Q: The target is a plasmid stabilization protein from Candidatus Kaiserbacteria: MDRNQKFLKRLSNKEFDAVEHILRKILVRDTSSLDIKKLSSYKDVYRVRIGSIRIIFLDTGNHTEVLEISRRSEKTYKDF

The starting nanobody, numbered sequentially, is: QVQLQESGGGLVQAGGSLRLSCAASGTTFSIDGMGWYRQAPGKEREFVAAIFDDGRIDYADSVKGRFTISRDNAKNTVYLQMNSLKPEDTAVYYCAVLLIDRPLNRFTIYWGQGTQVTVSS

Co-folded model of the target and the binder:
């Protein structure tokens, strides 16, 4: 968990606005336009993509938290 | 940890009114958005209304003109004024808040425990 916290600190203002926009859509249940998939290797973890941005989030029904934000064009060493 | 406490539910006759409140505690961060949802027995949870810190408000079509959402940022509290209530408004009502910590790039949505609203014919 520790190493991903520094990764998250590097959001541009534009990227921050995109994440905020997506989370507002989730809050109002306007998710039909979102590319959301459940990550089967993890309990209650989902991926959403919009443009070049990928967001990994936890959703337990009572709690939703962003776990990782990255760009699709970058190779990752994680199963996300 | 963040806690949400809904109140104001109860039993009311059709055509009546109720006002729901939801206070958020356990956080010093400003709340980006606050919303209300409901779930009737045997149904999926559905969106009712949301209000954001930039003044944007959204309502589900089924409640427009009858329900009014508002917020008090000093108290971290969201309200739902429900007028002209119908039996089909009977449900458990939940609040939710979107917390954004911009310095830490942390984005969290918390959900409340719910308050029962029952509208009798």
């Amino acid at each position: 968990m520790d190493r991903n916290q520094k990764f998250l600190k590097r959001l541009s203002n534009k990227e921050f606005d995109a994440v905020e926009h997506i989370l507002r859509k989730i809050l109002v249940r306007d998710t039909s336009s979102l590319d959301i998939k459940k990550l089967s290797s993890y309990k209650d973890v989902y991926r959403v993509r919009i443009g070049s941005i990928r967001i990994i989030f936890l959703d337990t029904g009572n709690h939703t938290e962003v776990l990782e934000i990255s760009r699709r064009s970058e190779k990752t060493y994680k199963d996300f | 940890q963040v806690q949400l406490q809904e109140s104001g539910g109860g039993l009311v006759q059709a055509g009546g009114s109720l006002r729901l409140s939801c206070a958020a505690s356990g956080t010093t961060f400003s709340i980006d958005g606050m919303g209300w949802y409901r779930q009737a027995p045997g149904k999926e949870r559905e969106f009712v209304a949301a209000i954001f810190d930039d003044g944007r408000i959204d309502y589900a079509d089924s409640v427009k003109g009858r329900f009014t959402i508002s917020r008090d940022n000093a108290k971290n509290t969201v309200y739902l004024q429900m007028n002209s209530l119908k039996p089909e408004d009977t449900a458990v009502y939940y609040c939710a808040v979107l917390l954004i910590d911009r310095p830490l790039n942390r984005f969290t949505i918390y959900w409340g425990q719910g308050t029962q609203v029952t509208v009798s014919s």

A: All structures and binding outcomes here are computed predictions, not measurements.

Q: In the model, does the binder substitution Phe52Gln tighten or loosen the complex?

A: It loosens the modelled complex. Phe52, in CDR2, rests against the target's helical residues Arg24, Leu27 and Val28. The mutant cannot be placed reliably, but polar glutamine probably suits this largely greasy patch poorly.

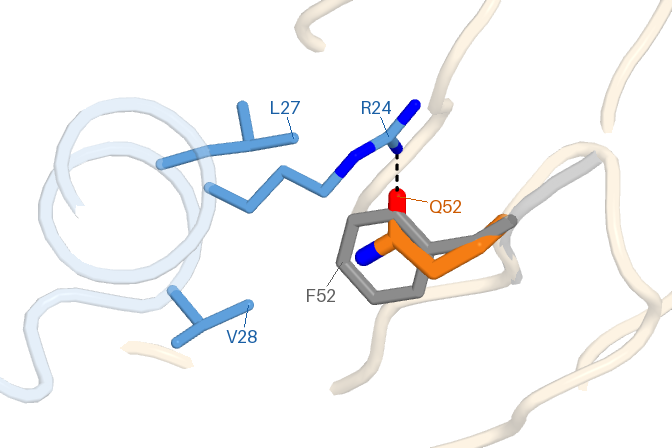
Phe52Gln near target Arg24, Leu27 and Val28, with the old side chain gray, the new one orange and target residues blue. In every panel, a dashed line is a polar contact in that particular model; the description keeps to bonds found in a majority of the models.

Q: Is the Ile109Asn mutant a stronger binder?

A: No, it is predicted to be weaker. Ile109, in CDR3, touches the target's strand residue Thr64, and their backbones share a hydrogen bond. Asparagine's contacts are uncertain.

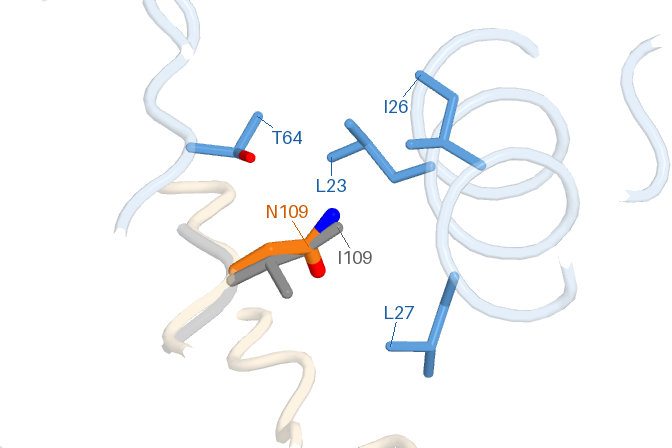
Ile109Asn near target Leu23, Ile26, Leu27 and Thr64.

Q: With Gly33Asp, does the binder hold on any differently?

A: Yes, it is predicted to lose hold. Gly33, in CDR1, just grazes target Leu27. No dependable structure emerges, though a charge beside that leucine is plausibly unwelcome.

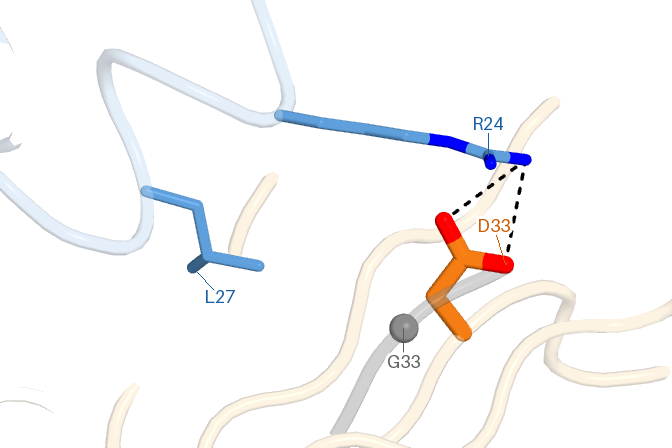
Gly33Asp near target Arg24 and Leu27.

Q: Does Leu98Gly tighten or loosen the complex?

A: It loosens the modelled complex greatly. Leu98, in CDR3, lies against target Leu23. The mutant's position is unresolved, but removing the side chain likely leaves a hydrophobic gap.

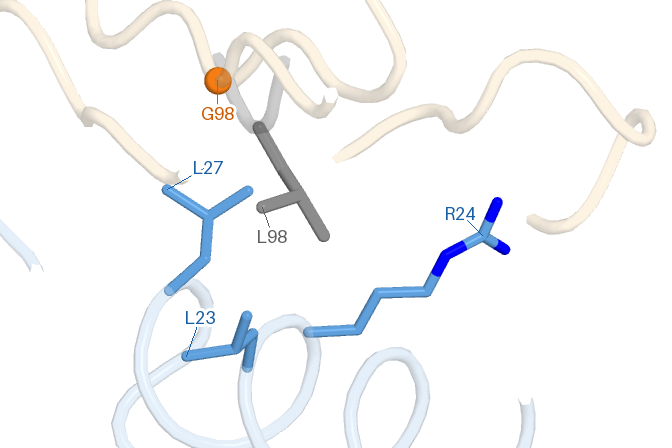
Leu98Gly near target Leu23, Arg24 and Leu27.

Q: Is Phe107Gln a stronger binder?

A: No, its predicted binding is far weaker. Phe107, in CDR3, nestles among target Leu11, Phe16, Val19, Leu23 and Val66, and pairs with Val66's backbone. Glutamine gives no reliable pose and presumably cannot replace the ring in this oily pocket.

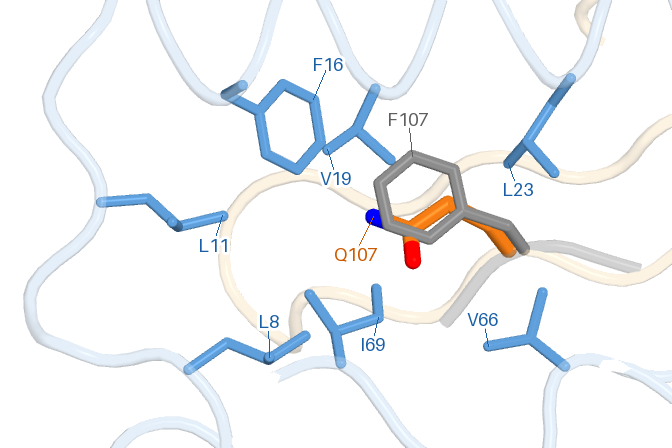
Phe107Gln among target residues including Leu11, Phe16, Val19, Leu23 and Val66.

Q: Does Ile109Gln change the binder's hold?

A: Yes, it loses much of its predicted hold. Whether isoleucine's backbone bond to target Thr64 survives is unclear, since the mutant cannot be positioned confidently. Both amides may fit poorly beside this strand.

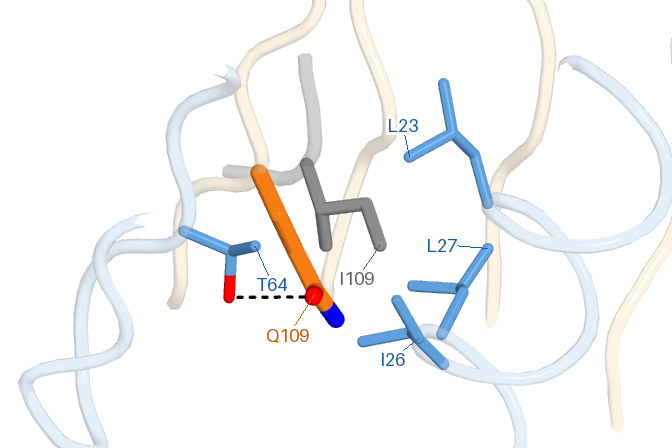
Ile109Gln near target Leu23, Ile26, Leu27 and Thr64.

Q: Does Ala96Val tighten or loosen the complex?

A: It tightens the modelled complex, and this mutant becomes the current lead. At the base of CDR3, alanine scarcely reaches target Leu27, whereas valine packs against it, probably filling spare room. Elsewhere, binder Asn105 gains contact with target Phe16 but loses its hydrogen bond to target Lys9.

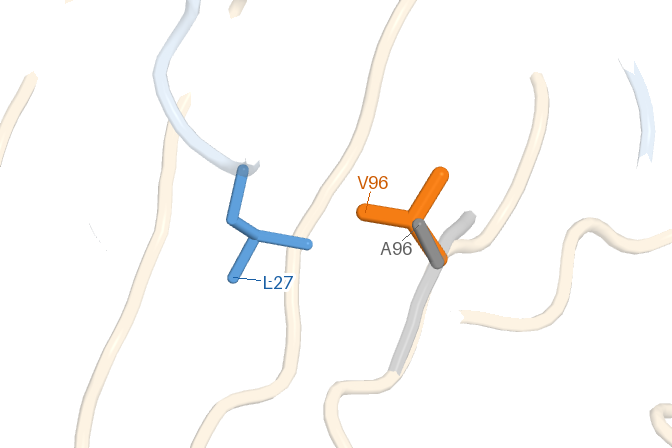
Ala96Val beside target Leu27.

Q: With Val96 carried forward, does Phe52Ser make a stronger binder?

A: No, it is predicted to be far weaker than the current lead. There is no trustworthy pose, but serine seems too small to cover target Arg24, Leu27 and Val28 as the ring does.

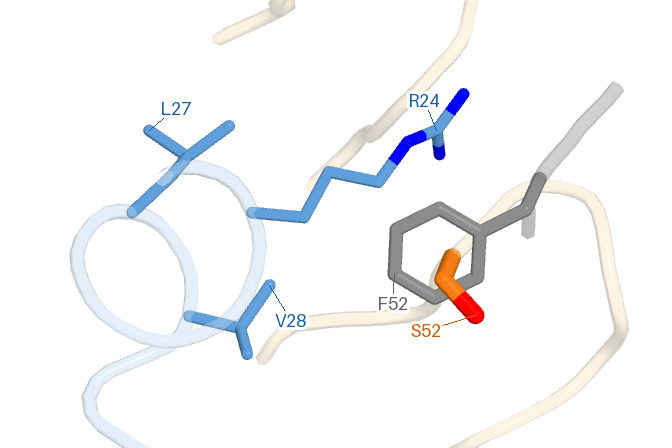
Phe52Ser near target Arg24, Leu27 and Val28.

Q: If we swap in Arg56Gln, does the hold change?

A: Yes, the predicted hold weakens. Arg56, in CDR2, has no consistent target contact in the current lead, and glutamine only brushes target Arg24. The cost may be indirect, as binder Asn105 loses its hydrogen bond to target Leu8.

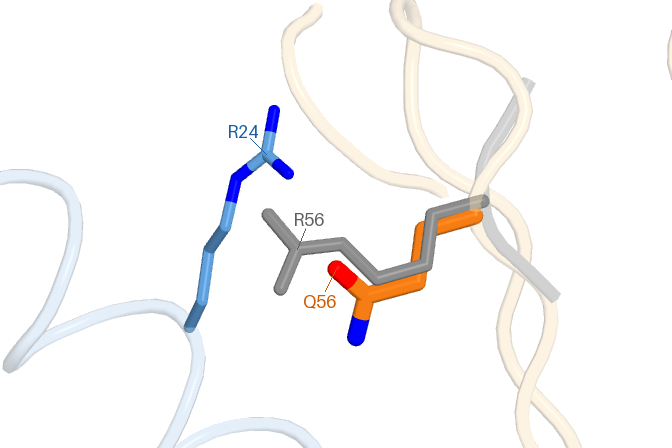
Arg56Gln near target Arg24.

Q: Does Asp58Asn tighten or loosen the complex?

A: Neither; predicted binding is about the same, so the current lead stays. This CDR2 position goes from grazing target Val28 to resting on it, while binder Phe107 loses its backbone bond to target Val66. The changes may cancel.

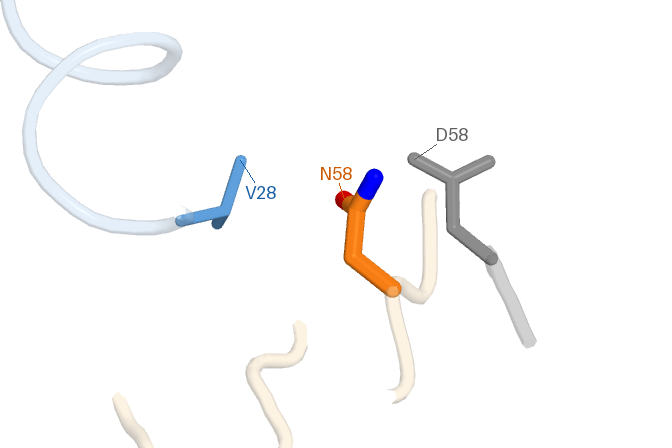
Asp58Asn beside target Val28.

Q: Is Ile109Ser a stronger binder?

A: No, it is predicted to bind about as well, and isoleucine stays. Serine gives up packing against target Leu27 and Thr64, but keeps the backbone pairing and adds hydrogen bonds to Thr64's backbone and side chain. Its short hydroxyl may compensate where the longer amides cannot, although those mutants also lack Val96.

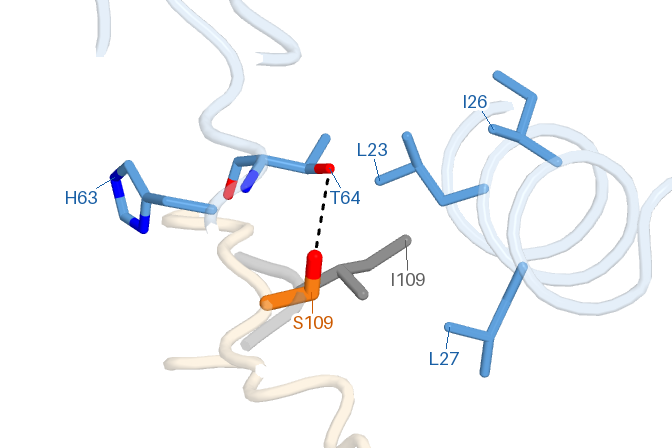
Ile109Ser near target Leu23, Ile26, Leu27, His63 and Thr64.

Q: With Phe52Trp, does the binder hold on differently?

A: Yes, it loses hold in the model. Tryptophan still covers target Arg24, Leu27 and Val28, but the binder's framework Tyr37 stops packing against Leu27. The bulkier ring may shift how the binder sits.

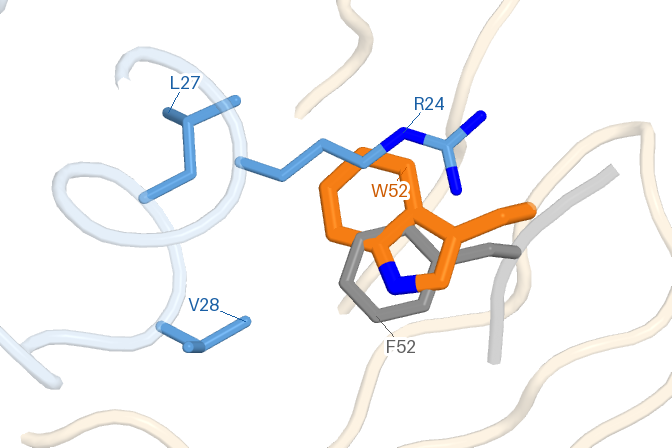
Phe52Trp against target Arg24, Leu27 and Val28.

Q: Does Phe107Leu tighten or loosen the complex?

A: It loosens the predicted complex. Leucine keeps target Phe16, Val19 and Leu23 and adds Leu8, but loses Val66 and Ile69. Binder Ile109 also parts from target Thr64, suggesting that the ring helps seat CDR3 along the target strand.

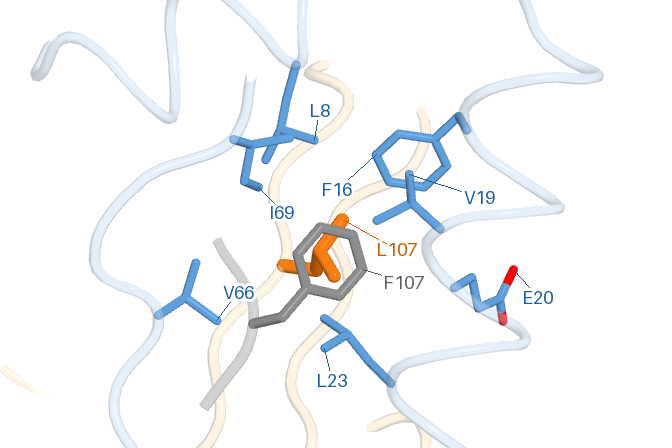
Phe107Leu among target residues including Leu8, Phe16, Val19, Leu23, Val66 and Ile69.

Q: Is Asp58Val a stronger binder?

A: No, computed binding is similar, and the current lead stands. Valine meets target Val28 more fully than aspartate does, but binder Phe107 loses its packing and backbone bond with target Val66. As with asparagine, a local gain seems offset elsewhere.

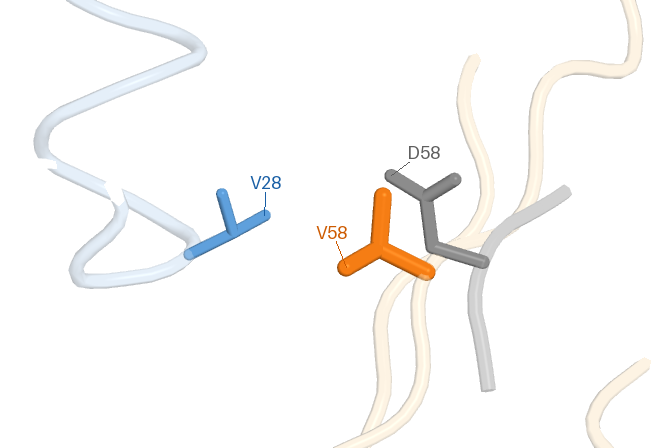
Asp58Val beside target Val28.

Q: Does Arg56His alter the hold?

A: Yes, the predicted hold slackens. Neither side chain touches the target steadily, so direct contacts do not explain it. Farther away, contacts rearrange, and binder Asn105 again loses its bond to target Leu8.

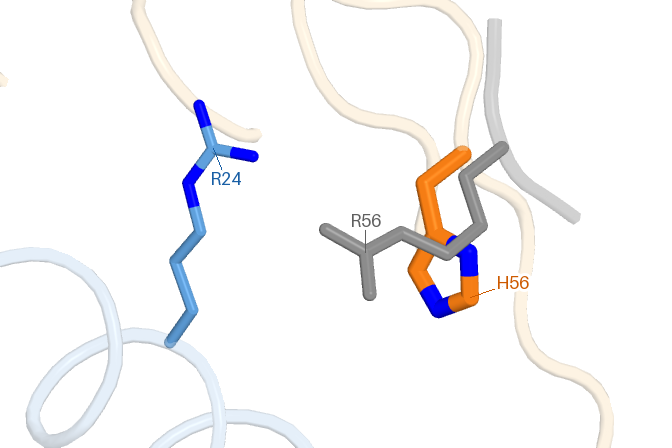
Arg56His near target Arg24.

Q: Does Phe52Ala tighten or loosen the complex?

A: It loosens the modelled complex sharply. No clear arrangement emerges, and a methyl group presumably cannot replace the ring's spread across target Arg24, Leu27 and Val28.

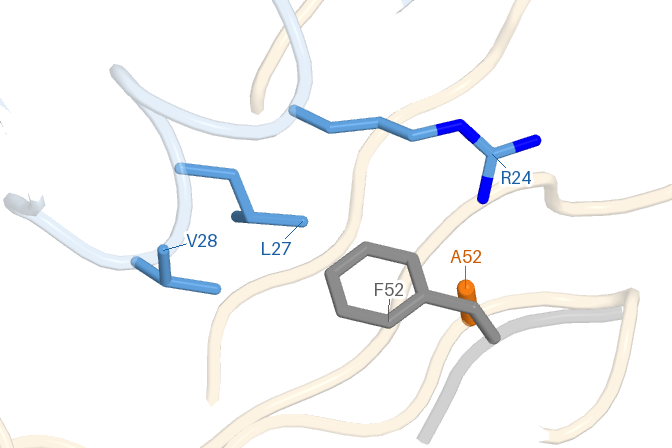
Phe52Ala near target Arg24, Leu27 and Val28.

Q: Is Thr108Val a stronger binder?

A: Yes, it is predicted to be stronger and becomes the current lead. With a methyl replacing its hydroxyl, this CDR3 residue shifts its contact from target His63 to Glu65, and neighboring Ile109 now reaches target Leu23. Valine may settle the loop better along the strand, although binder Ile100 loses contact with target Glu20.

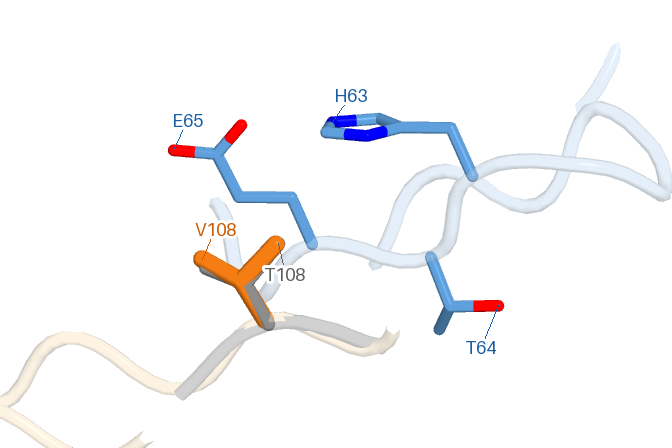
Thr108Val near target His63, Thr64 and Glu65.

Q: Which design comes out best overall?

A: Ala96Val+Thr108Val, predicted to bind far better than the starting design: QVQLQESGGGLVQAGGSLRLSCAASGTTFSIDGMGWYRQAPGKEREFVAAIFDDGRIDYADSVKGRFTISRDNAKNTVYLQMNSLKPEDTAVYYCVVLLIDRPLNRFVIYWGQGTQVTVSS

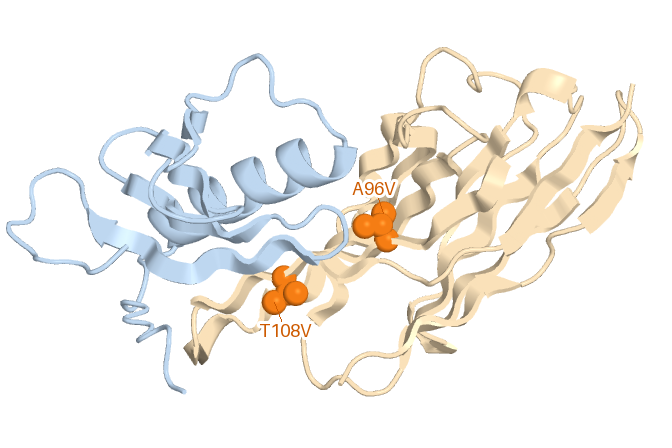
The whole final complex, with the target pale blue, the binder pale orange and the Ala96Val+Thr108Val side chains as orange spheres.

Q: What does this target want from a binder?

A: The predictions favor well-fitted hydrophobic side chains along the target helix from Phe16 to Val28: phenylalanine at binder positions 52 and 107, leucine at 98 and valine at 96. They also favor CDR3 backbone pairing with target Thr64 and Val66, with valine at binder position 108 and isoleucine or serine at 109. Binder Asp32, Asp53 and Asp54 form modelled salt bridges with target Arg24, though no mutant tests their worth.

In the binder, the predictions argue against shrinking or enlarging Phe52, replacing Phe107 with leucine or glutamine, stripping Leu98's side chain, and placing aspartate at 33 or an amide at 109. They prefer arginine at 56 to glutamine or histidine for unclear reasons, while position 58 accepts asparagine or valine without benefit.